The target is a DUF3887 domain-containing protein from Rhodobacterales.

Target sequence: MEHSMRLFPAVALALALSPPVHAQSLTELSAEAPMPPEIMASLTDQLAEDEVLDFVRRWEGDITGDAIPDQLVQAAMVGKEGGNAWWLRHYIFIGGEGGFPAFFPLNLDDGIISAAVVGPDLVITLSTYLDSDARCCPSGTRVERIPLN

Starting minibinder sequence: QAQPFGLAPGGDEDYEELQLELQEYLEENGIDPSTLSIKKFKKILSKVEKLYKKKKKKRRRRRRR

All structures and binding effects described here are predicted by computation, and none has been measured.

## Variant 1: position 39

With arginine in place of Lys39, in the binder's second helix, predicted binding is improved. Lysine rests against target Thr64 and Leu148 and forms a backbone-to-backbone hydrogen bond with Leu148. Arginine keeps these contacts and adds hydrogen bonds to the backbone of target Ile63 and Thr64. Its guanidinium group suits exposed backbone carbonyls, which may be one way to fit this site more closely. Arg39 is carried forward.

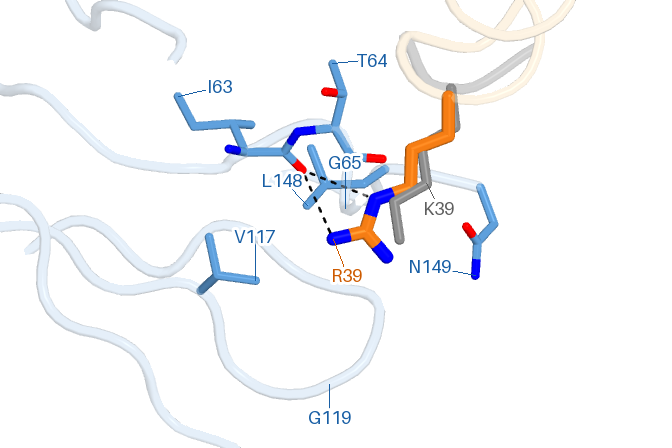
Arginine (orange, the new side chain) in place of Lys39 (gray, the old), with target residues in blue, including Ile63, Thr64 and Leu148. Only one of the repeated predictions is pictured each time, with dashes for its possible hydrogen bonds; the text goes by what most predictions agree on, which may be fewer bonds.

## Variant 2: position 39

Leucine in place of Arg39 leaves predicted binding essentially unchanged. The side-chain hydrogen bonds disappear, but leucine keeps the backbone bond to target Leu148 and lies against Thr64, Leu148 and Asn149. Nearby, binder Ile38 gains contact with target Ile92. Arginine's hydrogen bonds therefore seem replaceable, perhaps by nonpolar packing. The best design so far keeps Arg39.

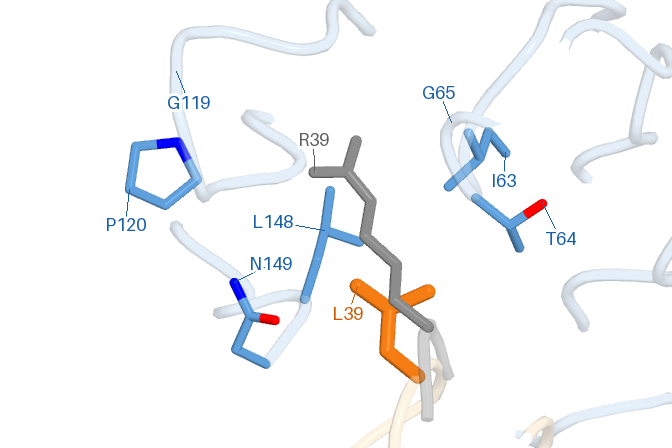
Leucine in place of Arg39, near target Thr64, Leu148 and Asn149.

## Variant 3: position 42

Arginine in place of Lys42, a turn further along the helix, makes little difference to computed binding. Lysine forms a salt bridge with target Asp66 and a hydrogen bond to the backbone of Gly95. Arginine preserves the salt bridge and gives up the Gly95 bond, suggesting that positive charge matters more here than the exact shape of the side chain. Lys42 stays.

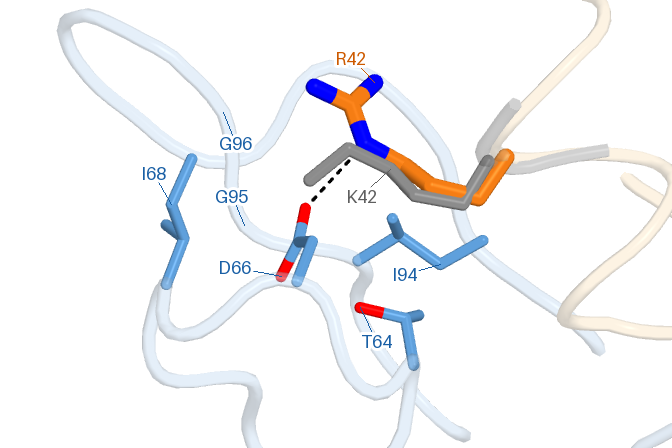
Arginine in place of Lys42, with target Thr64, Asp66, Ile94 and Gly95.

## Variant 4: positions 39 and 42

With alanine in place of Arg39 and tryptophan in place of Lys42, computed binding goes down sharply. The complex cannot be modelled reliably, so the new contacts are unknown. Alanine cannot reproduce arginine's side-chain bonds to target Ile63 and Thr64, and tryptophan has no charge to pair with Asp66. Either loss could contribute, and both substitutions are dropped.

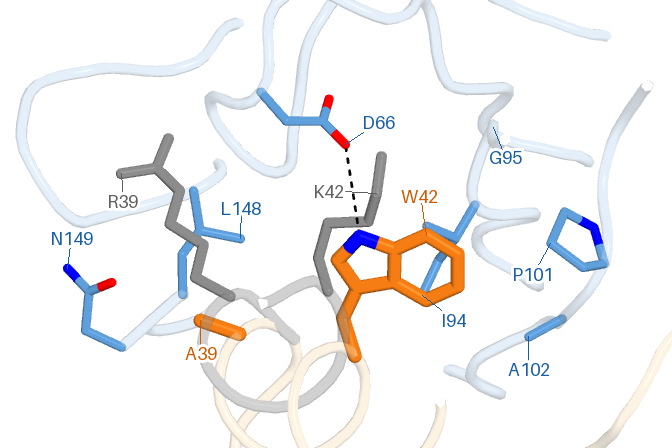
Alanine in place of Arg39 and tryptophan in place of Lys42, with target Asp66, Ile94 and Leu148.

## Variant 5: position 36

Tyrosine in place of Leu36, in the loop before the binder's second helix, is inferior by the score. Both side chains only graze target Phe104, so the larger, more polar ring adds no evident interaction. The contacts do not explain the decline, and Leu36 is retained.

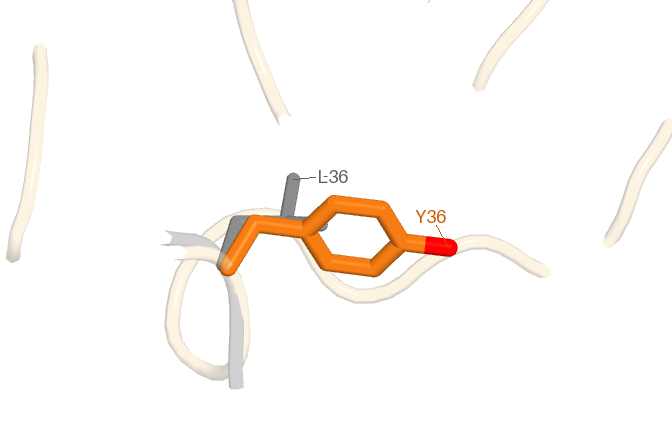
Tyrosine in place of Leu36, with no target residue near enough to be drawn.

## Variant 6: positions 10 and 11

Alanine in place of Gly10 and proline in place of Gly11, both in the binder's N-terminal loop, improve predicted binding. Neither glycine has a lasting contact with the target. Ala10 has none either, but Pro11 settles against Glu38 on a target helix. Binder Tyr15 also gains hydrogen bonds to the backbone of target Glu97 and Gly99, although binder Glu49 now lies near the like charge of Glu97.

Replacing flexible glycines may lower the cost of ordering the loop, but the effects of the two substitutions cannot be separated. Both enter the best design so far.

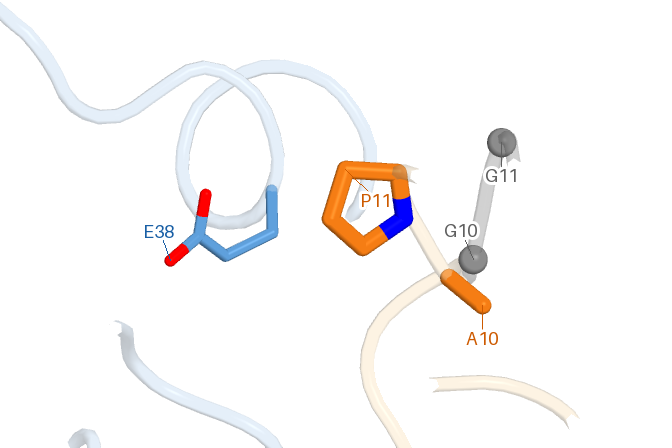
Alanine in place of Gly10 and proline in place of Gly11, beside target Glu38.

## Variant 7: positions 4 and 8

Asparagine in place of Pro4 and glutamine in place of Ala8, in the same loop, reduce predicted binding. Pro4 only brushes target Pro105, and Asn4 finds no steady partner. Ala8 fits against target Glu38 and Pro101 and bonds to the Pro101 backbone, whereas Gln8 meets Met40 in a shifted pose.

Binder Gln3 gains contacts with target Asp54, Phe55 and Val56, while binder Phe5, Gly6 and Pro9 lose theirs with target Phe104, Phe103 and Ala41, respectively. The new arrangement appears to be a poor exchange, and neither substitution is kept.

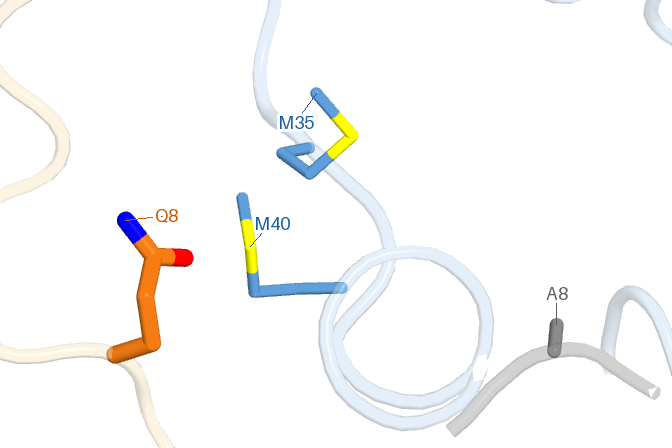
Glutamine in place of Ala8, near target Met35 and Met40, with the old binder overlaid on the new pose.

## Variant 8: position 8

With phenylalanine in place of Ala8, predicted binding is greatly reduced. The residue keeps alanine's contacts and also reaches target Phe100. However, binder Tyr15 loses its hydrogen bonds to target Glu97 and Gly99, along with its packing against Gly99. The bulky ring may crowd Tyr15 away from this target loop, so that a local gain costs more elsewhere. Ala8 stays.

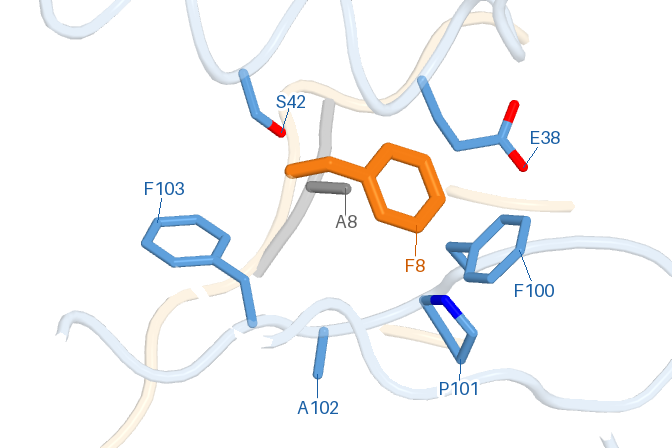
Phenylalanine in place of Ala8, among target Glu38, Phe100 and Pro101.

## Variant 9: positions 37 and 41

This variant has valine in place of Ser37, just before the second helix, and leucine in place of Phe41, within it. Computed binding goes down. Valine still touches target Asn149 but lacks the hydroxyl for serine's hydrogen bond to the Leu148 backbone. Phe41 spans target Ile94, Ala102 and Phe104, while leucine reaches only Phe104. The missing bond, the thinner hydrophobic cover or both may be responsible, and the pair is discarded.

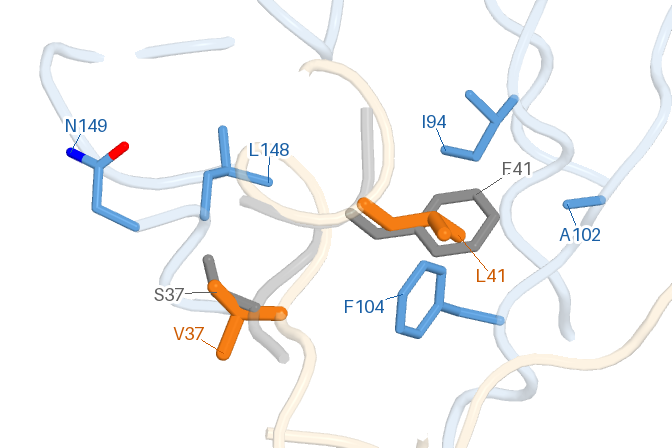
Valine in place of Ser37 and leucine in place of Phe41, with target Ile94, Ala102, Phe104, Leu148 and Asn149.

## Variant 10: positions 5 and 36

Asparagine in place of Phe5, together with methionine in place of Leu36, is far inferior by the score. Asn5 still meets target Phe104, and Met36 skims it as leucine does. Binder Tyr15 loses its bond to target Glu97. A small polar amide is plausibly a poorer partner for Phe104 than an aromatic ring, although methionine may share the blame. Neither loop substitution is adopted.

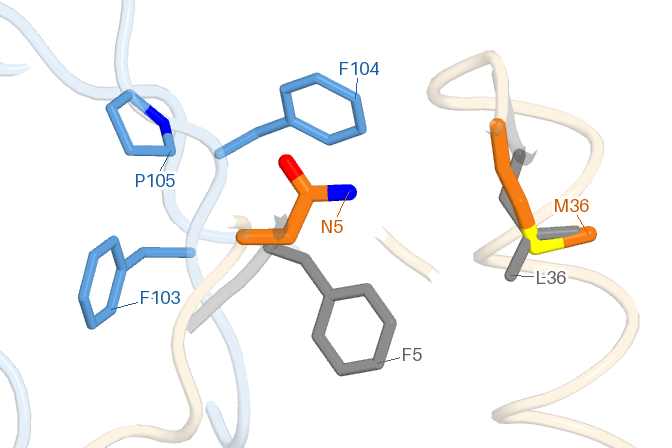
Asparagine in place of Phe5 and methionine in place of Leu36, with target Phe103, Phe104 and Pro105.

## Variant 11: position 6

With glutamate in place of Gly6, in the N-terminal loop, computed binding goes up markedly. Glycine offers only a backbone hydrogen bond to Phe103 on a target strand. Glutamate keeps that bond, lays its side chain against Phe103 and hydrogen-bonds to target Gln46.

Binder Gln1 and Gln3 also gain backbone bonds to target Asn107 and Pro105, respectively, though binder Ala8 loses its packing against target Pro101. A residue less flexible than glycine, with a foothold of its own, may help align the whole segment along the strand. Glu6 joins the best design so far.

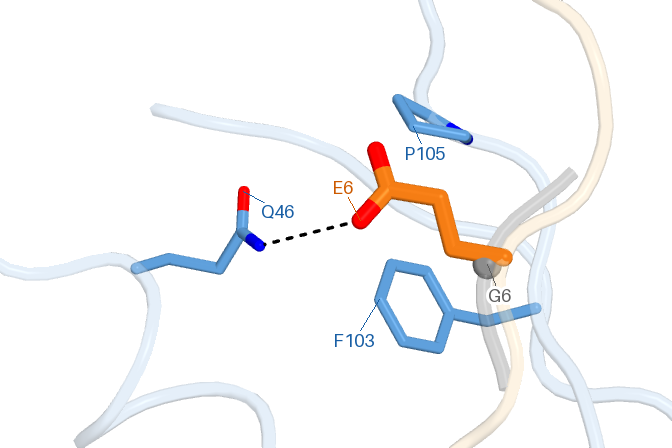
Glutamate in place of Gly6, with target Gln46, Phe103 and Pro105.

## Variant 12: position 11

Tyrosine in place of Pro11 reduces predicted binding. Proline touches only target Glu38, while tyrosine also reaches Gly99, Phe100 and Pro101 and bonds to the Glu97 backbone. Its neighbours rearrange, however: binder Ala8 trades packing against target Glu38 for Pro101, and binder Pro9 leaves target Ala41 and Ser42. Proline's constraint on the loop may be worth more than tyrosine's wider reach. Pro11 remains.

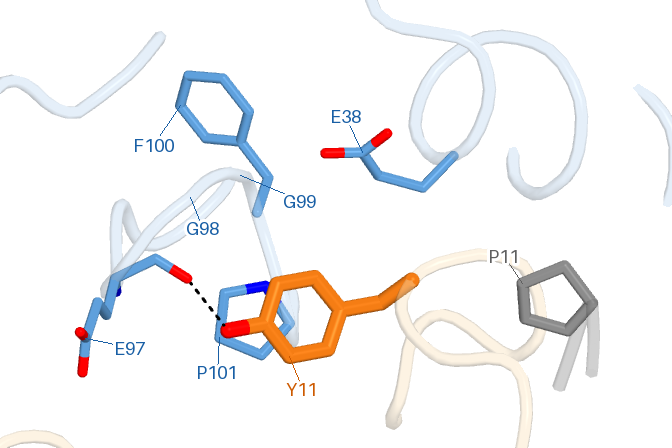
Tyrosine in place of Pro11, near target Glu38, Glu97, Phe100 and Pro101, with the old binder overlaid on the new pose.

## Variant 13: position 42

Phenylalanine in place of Lys42 sends computed binding down steeply. The ring lies against target Thr64, Asp66 and Ile68 but makes neither the Asp66 salt bridge nor the Gly95 hydrogen bond. Covering a carboxylate without offering a countercharge is generally costly. Since arginine is tolerated here, the lost positive charge is the likely cause. Lys42 is kept.

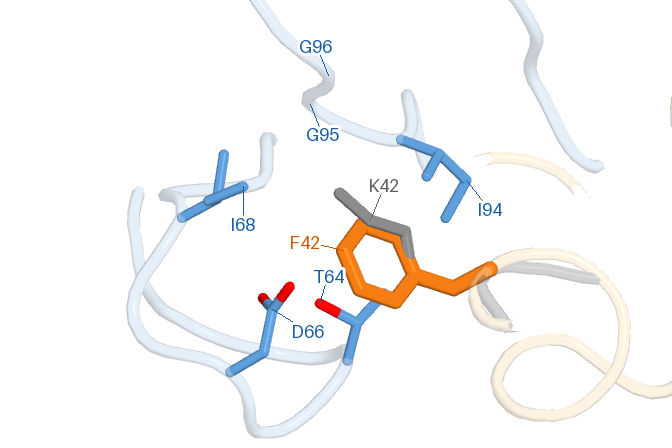
Phenylalanine in place of Lys42, beside target Thr64, Asp66 and Ile68.

## Variant 14: position 41

With tyrosine in place of Phe41, predicted binding is strongly reduced. The ring still contacts target Ile94 and Ala102 but loses Phe104. Further away, binder Gln1 and Gln3 lose contacts with target Asn107, and binder Tyr15 loses its bond to target Glu97. The only chemical addition is a hydroxyl, which probably fits poorly on this nonpolar strand surface. Phe41 stays.

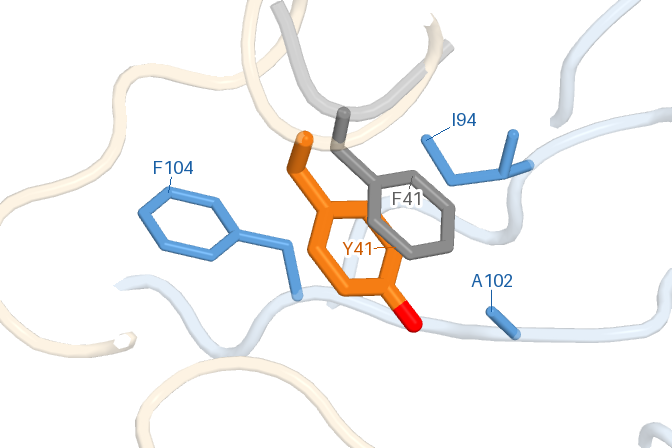
Tyrosine in place of Phe41, with target Ile94, Ala102 and Phe104.

## Variant 15: position 49

Isoleucine in place of Glu49, in the second helix, is inferior by the score. Despite the like charge of target Glu97, glutamate lies against Gly96 and Glu97 and hydrogen-bonds to the Glu97 backbone. Isoleucine touches target Pro101 instead, and binder Gln1 and Gln3 lose their backbone bonds to the target. These losses seem to outweigh any relief from charge repulsion. The best design so far retains Glu49.

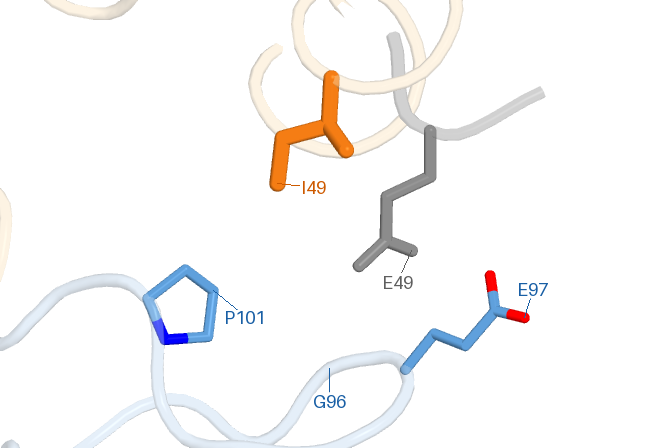
Isoleucine in place of Glu49, near target Gly96, Glu97 and Pro101.

## Variant 16: position 6

With glutamine in place of Glu6, predicted binding is about unchanged. The neutral amide makes the same hydrogen bond to target Gln46, and both the packing and the backbone bond with Phe103 persist. This position thus appears to depend on shape and hydrogen bonding more than on negative charge. Glu6 remains.

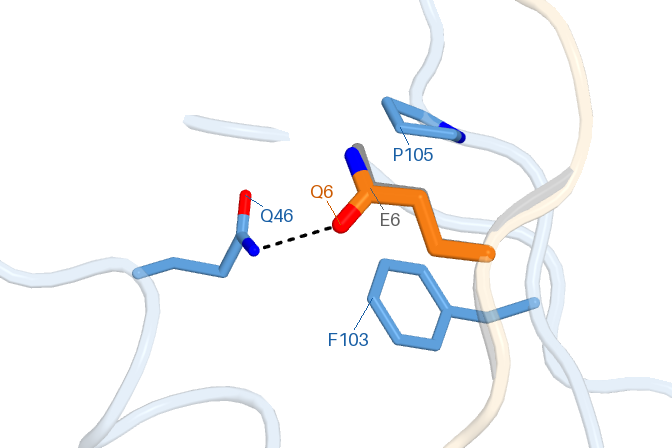
Glutamine in place of Glu6, with target Gln46, Phe103 and Pro105.

## Variant 17: positions 7 and 36

Isoleucine in place of Leu7, combined with tyrosine in place of Leu36, greatly reduces predicted binding. Before and after, these loop residues make only glancing contact, position 7 with target Pro101, Ala102 and Phe103, and position 36 with Phe104. Binder Tyr15 gains a bond to target Phe100, but binder Gln3 loses its hold on target Asn107, and binder Ala8 leaves target Glu38.

Tyr36 is already unfavorable alone, and isoleucine's branching near the backbone may add strain in the N-terminal loop, though its separate effect is untested. Both are dropped.

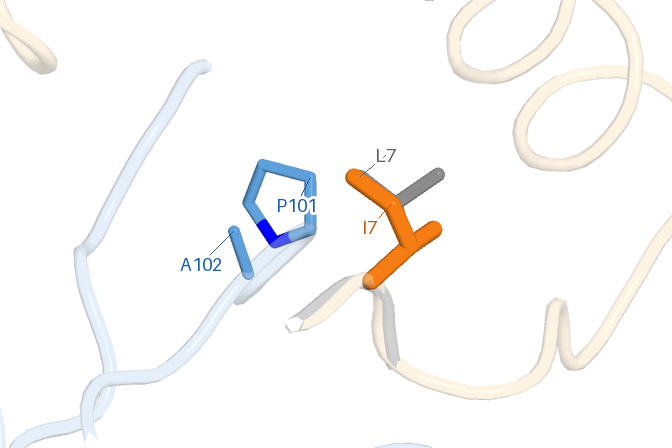
Isoleucine in place of Leu7, beside target Pro101 and Ala102.

## The resulting design

The overall best design has glutamate in place of Gly6, alanine in place of Gly10, proline in place of Gly11 and arginine in place of Lys39. Its predicted binding is greatly improved over the start, and its interface is modelled with confidence.

Final sequence: QAQPFELAPAPDEDYEELQLELQEYLEENGIDPSTLSIRKFKKILSKVEKLYKKKKKKRRRRRRR

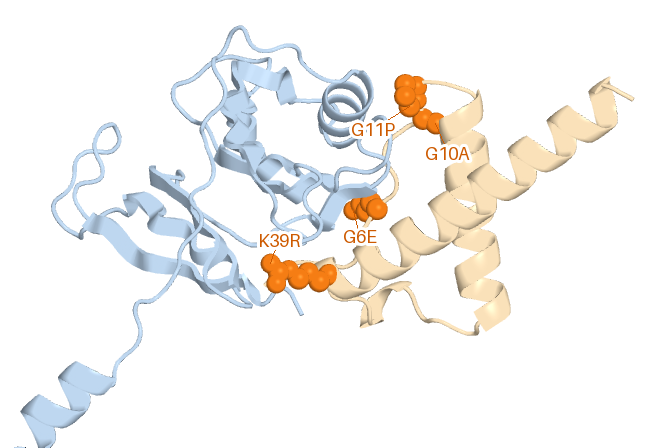
The whole final complex, with the target pale blue, the binder pale orange and the side chains that differ from the start as orange spheres.

## What this target wants

The predictions favor a binder whose N-terminal loop runs along target Pro101 to Asn107, held by backbone hydrogen bonds from binder positions 1, 3, 6 and 8. Within that loop, they favor glutamate or glutamine at 6 to reach target Gln46, a small alanine at 8, and the Ala10 and Pro11 pair over glycines. An aromatic ring at 5 probably suits target Phe104, though the evidence comes from a double substitution. From the first helix, binder Tyr15 bonds to the target backbone at Glu97 and Gly99.

On the second helix, the predictions favor arginine or leucine at 39 against target Thr64 and Leu148, phenylalanine at 41 over target Ile94, Ala102 and Phe104, and lysine or arginine at 42 opposite target Asp66. Binder Glu49 and, less certainly, Ser37 appear useful for their hydrogen bonds to the target backbone.

The computed results argue against bulk at binder position 8, tyrosine at 11, 36 or 41, an uncharged aromatic ring at 42 and isoleucine at 49. Across the interface, they favor side chains that add contacts while leaving the supporting ones in place.